Mutating a minibinder against the ribonuclease P protein component of Prochlorococcus marinus

Target sequence: MVLPKHMRLKGHRCFDFIYKEGSRFYSSSMVLRVTDANKKPQVKGKQSKTRHSIKCAISISNKVSKKSVTRNKLRRLFHHHLSLRLSNMACDNEIWAFISLKPSCMKNPDSTLLKECDKLLTKAGITK

Starting binder: DDDDDDEFLMAFLDYFLDELEEVPKKEKRRAVEEAIEFFRKTGKNEELVRFAVRRMRDALKRHQ

Folding the sequences together gives this model.
Amino acid sequence: MVLPKHMRLKGHRCFDFIYKEGSRFYSSSMVLRVTDANKKPQVKGKQSKTRHSIKCAISISNKVSKKSVTRNKLRRLFHHHLSLRLSNMACDNEIWAFISLKPSCMKNPDSTLLKECDKLLTKAGITK
Amino acid sequence: DDDDDDEFLMAFLDYFLDELEEVPKKEKRRAVEEAIEFFRKTGKNEELVRFAVRRMRDALKRHQ
Repeated sequence: MVLPKHMRLKGHRCFDFIYKEGSRFYSSSMVLRVTDANKKPQVKGKQSKTRHSIKCAISISNKVSKKSVTRNKLRRLFHHHLSLRLSNMACDNEIWAFISLKPSCMKNPDSTLLKECDKLLTKAGITK
Repeated sequence: DDDDDDEFLMAFLDYFLDELEEVPKKEKRRAVEEAIEFFRKTGKNEELVRFAVRRMRDALKRHQ
């Protein structure tokens, strides 16, 4: 399963901004980088009705596993989980989140990885 | 920290290469060229940038 279109981070500009402005949250198995896409000087007047949402991406490097089957399985696992947790959240601002898995994630079962992900999302203020 | 920056750029490369398969065929070249430009403007580690550029160009060839 892939992320719904409205949740996908697209284009290098998103990554440039996350690189420059993103807050970093670490666990033993992954790094979460988060930025508020609306950090630019705020338009003082009320914008048109805007639904703010969370856009996310996950990176799973060859260092995690050289087998593409393994990396694709992890990607689908996290896409499904992130979709369930975040796809319908209403946020005050548009949030961009980038998750990269560390090689150490292979030491942990899937449920532990998803619990780590949830803890990082809570630390970042994305979830309760 | 420069190591965190390099790790981020490598994570972005991996993400981009996976997403490139989903990009429409006639848009793949433009997507690769834009990503290469990002790496060249952003990367301070020239070996990392050269590696990333090579990987992206090789991926584009495989889709041609």

All structures and binding effects here were computed rather than measured, so they may be mistaken.

Variant 1 combined F12K and E34R. Binder F12, in helix 1, had rested against the target's helical H12 and F15, while E34, in helix 2, only grazed target H12. The variant was predicted to show weaker binding than the starting design, which remained the current lead. No reliable pose emerged. Putting a charge against an aromatic patch was a plausible cost, though E34R may have contributed.

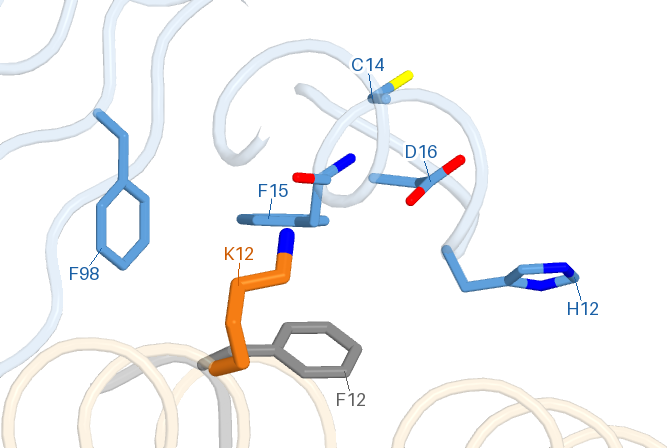
F12K overlaid on the earlier design's pose near target H12, F15 and F98, with the old side chain gray, the new one orange and target residues blue. Dashes in these pictures mark polar contacts in a single prediction; the description keeps to bonds found in a majority of the models.

Variant 2 was A11T. This helix 1 alanine had touched target F98 and shared a backbone hydrogen bond with target S59. Carrying A11T, the binder was predicted to bind less well than the current lead. It could not be placed with confidence. Branched threonine was perhaps too bulky where the helix approached the target's strands.

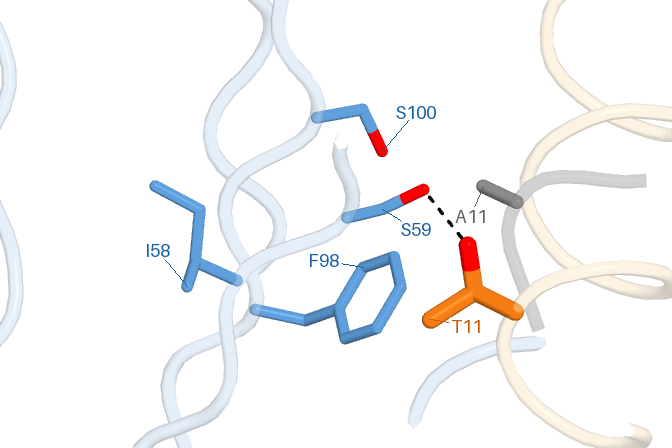
A11T beside target I58, S59, F98 and S100.

Variant 3 was E34D, shortening the binder residue that skimmed target H12. With this mutation, the binder was expected to bind about equally well, and the lead stayed unchanged. D34 settled against that histidine, but the contact apparently added little.

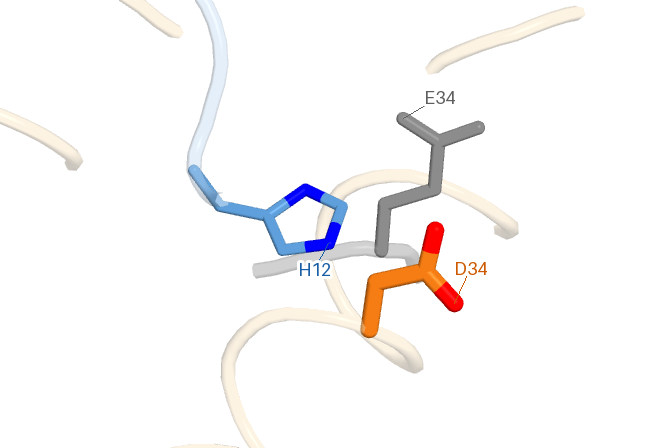
E34D next to target H12.

Variant 4 was Y15M. Binder Y15, in helix 1, had nestled among target F15, A57 and F98 and hydrogen-bonded to the backbone of target L9. As a result of Y15M, predicted affinity decreased. The pose was uncertain, but flexible methionine probably replaced the flat ring poorly.

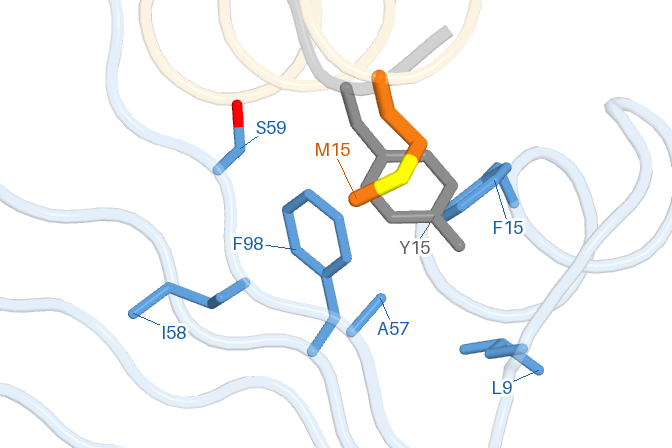
Y15M among target L9, F15, A57 and F98.

Variant 5 tried Y15V at the same site, between the target's helix and strands. Against the current lead, this was predicted to leave a poorer binder. Again there was no dependable pose. Valine is hydrophobic, but was likely too short to fill the ring's space.

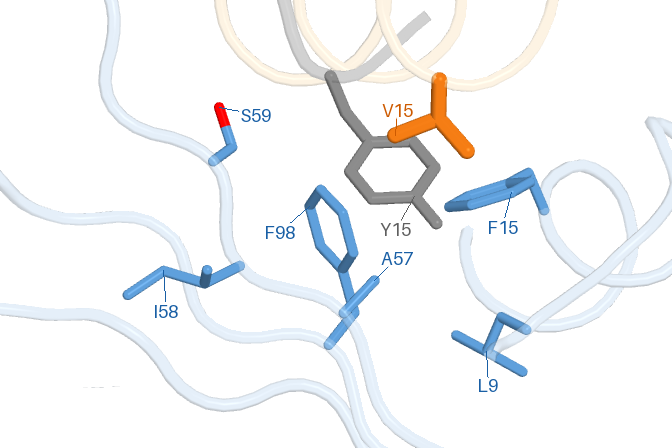
Y15V with target L9, F15, A57 and F98.

Variant 6 paired F8V with Y15F. Binder F8, in helix 1, had covered target F15, I18, Y19, R33 and F98, and Y15 had occupied the neighboring pocket. The variant bound better in the prediction and became the current lead. Binder F15 kept the tyrosine's ring contacts without the hydrogen bond, suggesting that the ring mattered more than the hydroxyl. V8 reached only target Y19 and R33, while binder F12 spread onto target I18, Y19 and F98, seemingly using the vacated room. Neither mutation could be credited separately.

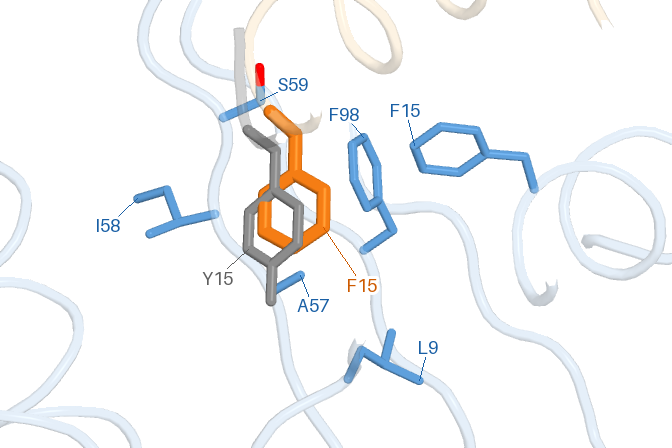
Y15F surrounded by target L9, F15, A57 and F98.

Variant 7 combined D4E and F38Y. Binder D4, early in helix 1, had a salt bridge to target R24 and a hydrogen bond to target Y26. F38, in helix 2, lay against target F15 and D16. The variant was expected to show much weaker binding than the current lead. It lacked a trustworthy pose, so either the longer acid or the added hydroxyl could have been responsible.

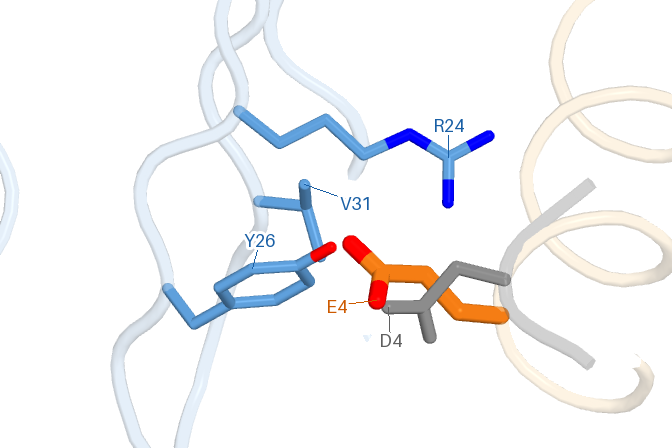
D4E overlaid on the earlier design's pose, beside target R24, Y26 and V31.

Variant 8 was E22D, at a helix 1 residue that just brushed target R8. Carrying E22D, the binder was predicted to lose affinity relative to the lead. D22 made no lasting target contact. The shorter acid may have fallen short of the arginine, although so faint a contact hardly explained the loss.

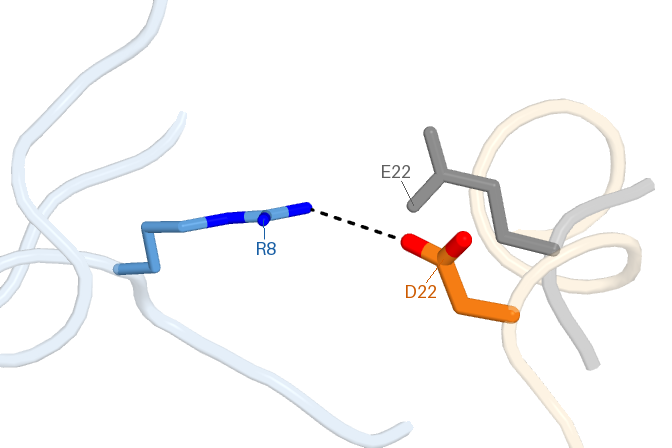
E22D near target R8.

Variant 9 combined F15L and F38R. Binder F15 had sat against target F15, A57 and F98, and F38 against target F15 and D16. With both mutations, the binder was predicted to bind far worse. No convincing pose was found. Arginine might in principle have paired with target D16, but losing both rings likely removed too much hydrophobic contact.

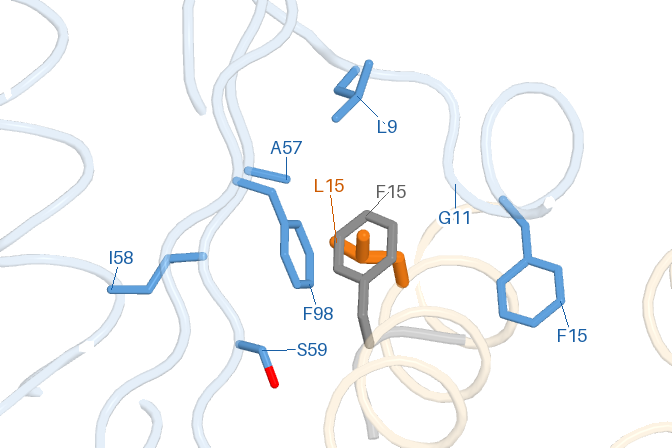
F15L amid target F15, A57, S59 and F98.

Variant 10 combined D4E, L9Y and F15H. Binder D4 had engaged target R24 and Y26, L9 in helix 1 had leaned on target Y19, and F15 had filled its pocket. As a result of these mutations, computed affinity fell sharply. The pose was unresolved. Histidine's smaller, polar ring may have suited the nonpolar pocket poorly, but its effect was not isolated.

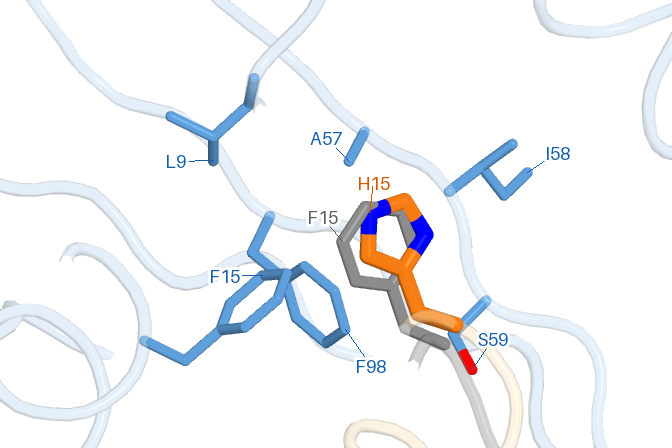
F15H beside target F15, A57 and F98.

Variant 11 combined F15L and F16M. Binder F15 had contacted target F15, A57 and F98, and its neighbor F16 had contacted target H12 and F15. Against the current lead, the pair was predicted to leave a much poorer binder. It yielded no credible pose. As in variant 9, aliphatic chains seemed poor substitutes for rings on this aromatic surface.

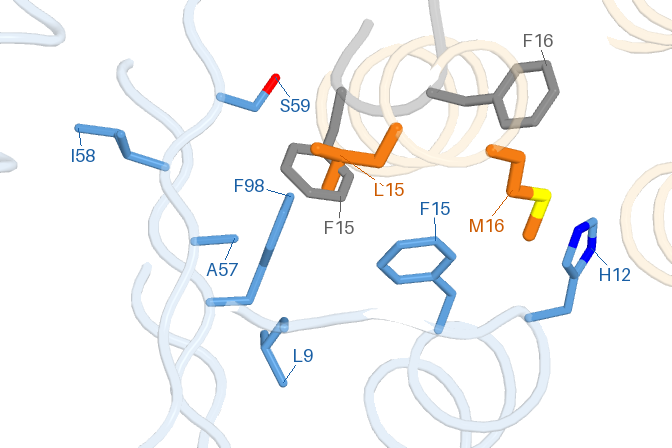
F15L and F16M with target H12, F15, A57 and F98.

Variant 12 was F16Y alone, altering the binder ring beside target H12 and F15. It was modelled to bind better and became the current lead. Y16 kept the contact with target F15 but left H12, which binder F38 picked up. Binder D18 and E21 gained salt bridges to target R71, while D5 and E34 lost hydrogen bonds to target Y19 and H12, respectively. The new hydroxyl had no evident target partner, so the benefit may have come from a small shift in seating.

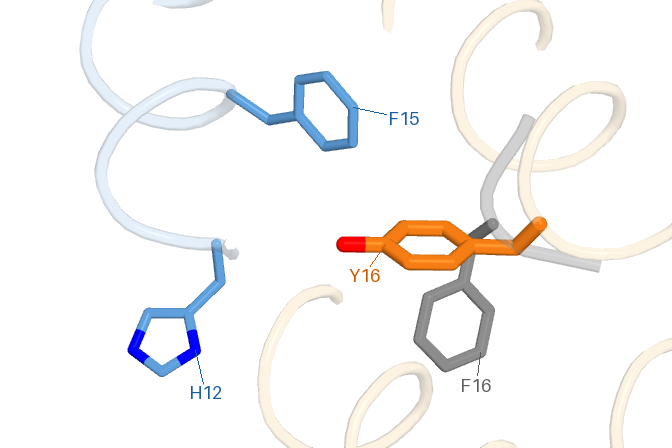
F16Y alongside target H12 and F15.

Variant 13 combined V8F and D14Q. Binder V8 had touched target Y19 and R33, and D14, in helix 1, had hydrogen-bonded to S61 in a target loop. The variant was predicted to show far weaker binding than the lead. Q14 touched target I60 and S61 without that bond. F8 added target I18 and F98, but binder F12 lost target I18 and Y19, and binder L9 also lost Y19. Crowding between the rings, the missing bond or both could have been the cause.

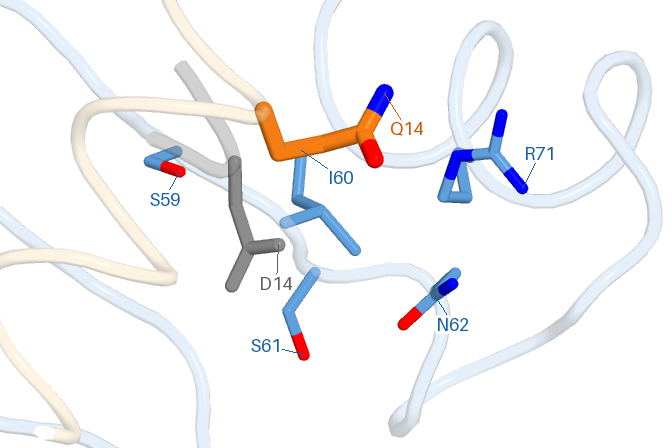
D14Q near target I60, S61 and N62.

Variant 14 combined F12Y and R55M. Binder F12 had lain across target F15, I18, Y19 and F98, while R55, in helix 3, had only fleeting contact with target N62. Carrying both, the binder was predicted to be severely impaired. Its placement was uncertain. With V8 alongside, ring 12 had occupied a largely nonpolar site, where a hydroxyl may have been hard to accommodate.

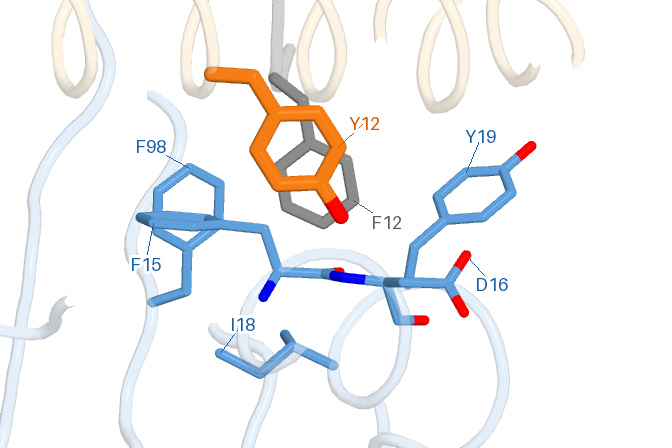
F12Y among target F15, I18, Y19 and F98.

Variant 15 combined V8F and E34Y. Binder V8 had met target Y19 and R33, and E34 no longer had a consistent target contact. With these mutations, the binder was expected to bind much worse. F8 gained target F98, Y34 reached target H12, and binder K41 formed a salt bridge with target D16. However, binder F12 and L9 lost the same contacts as in variant 13, again suggesting competition for space.

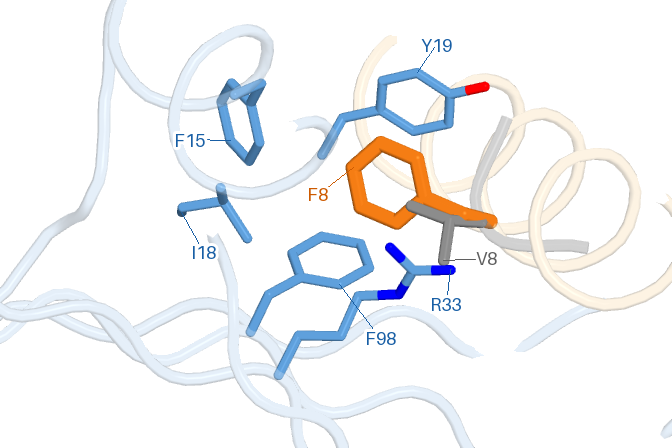
V8F beside target Y19, R33 and F98.

Variant 16 combined F12Y, at the binder ring spanning target F15, I18, Y19 and F98, with E34Y, at a residue then clear of the target. As a result, predicted affinity dropped steeply. No well-defined pose appeared. Like variant 14, this hinted that Y12 fitted badly beside V8, though neither variant isolated it.

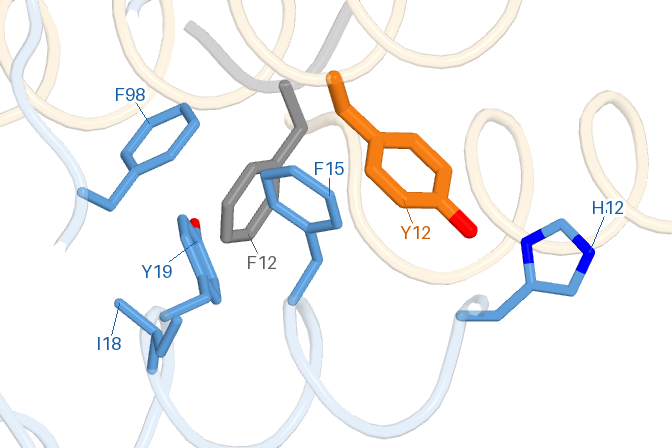
F12Y with target H12, F15, Y19 and F98.

Variant 17 combined V8F, E22D and E34Y. Binder V8 had contacted target Y19 and R33, while neither glutamate had a stable target partner. Against the current lead, the set was predicted to leave a far poorer binder. F8 added target I18 and F98, Y34 met target H12, and D22 stayed unengaged. Binder F12 again lost target Y19, and D18 lost its salt bridge to target R71. The new contacts apparently did not repay the disruption.

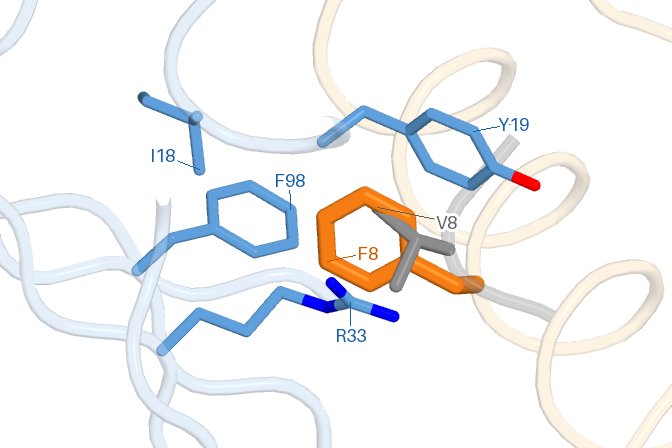
V8F among target I18, Y19, R33 and F98.

Variant 18 combined D5R, V8F and F12Y, all in helix 1. Binder D5 had rested on target Y19, V8 on Y19 and R33, and F12 on F15, I18, Y19 and F98. The variant was predicted to bind better and became the current lead. R5 stayed against target Y19, and F8 covered target F15, Y19, R33 and F98. Y12 lay against target H12 and F15 and hydrogen-bonded to the histidine. Binder Y16 traded target F15 for H12, and the D18 salt bridge to target R71 was lost. V8F and F12Y had each appeared in much poorer variants, but together they plausibly divided the surface, with F8 taking the nonpolar site and Y12 finding a polar partner. D5R's share remained unknown.

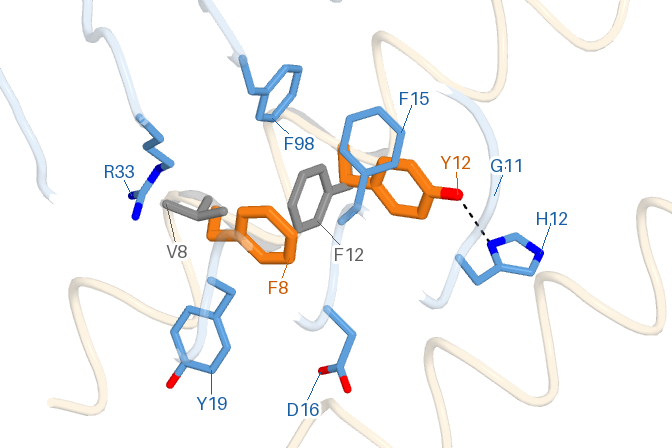
F12Y and V8F with target H12, F15, Y19, R33 and F98.

Variant 18 was the best design overall, predicted to bind far better than the start and with a confidently modelled interface. It carried D5R, F12Y, Y15F and F16Y, with F8 restored.

Final binder: DDDDRDEFLMAYLDFYLDELEEVPKKEKRRAVEEAIEFFRKTGKNEELVRFAVRRMRDALKRHQ

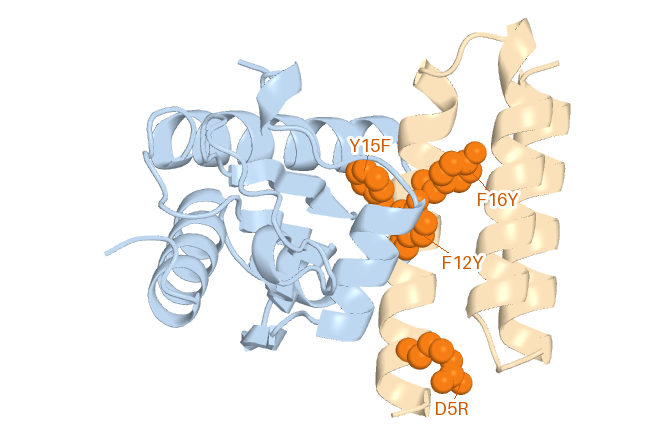
The whole final complex, with the target pale blue, the binder pale orange and side chains that differ from the start as orange spheres.

The predictions favored a helix presenting aromatic rings to the surface around target F15 and F98. Binder position 15 did best with phenylalanine, and position 16 preferred tyrosine to phenylalanine. Position 11 favored a small alanine close to target S59. Positions 8 and 12 seemed best chosen together, either V8 with F12 or, in the best design alongside R5, F8 with Y12 hydrogen-bonded to target H12.

Around this core, the best model kept binder D4 paired with target R24 and R33, D14 with target S61, D18 with target R75, and F38 against target H12 and D16. Those positions were changed only in combinations, or not at all, so their individual value was less certain. The predictions argued against non-aromatic residues at binder position 15, threonine at 11 and shortening E22. They also gave no support to changing only one of positions 8 and 12 in the V8/F12 pair, or to seeking extra contact through position 34.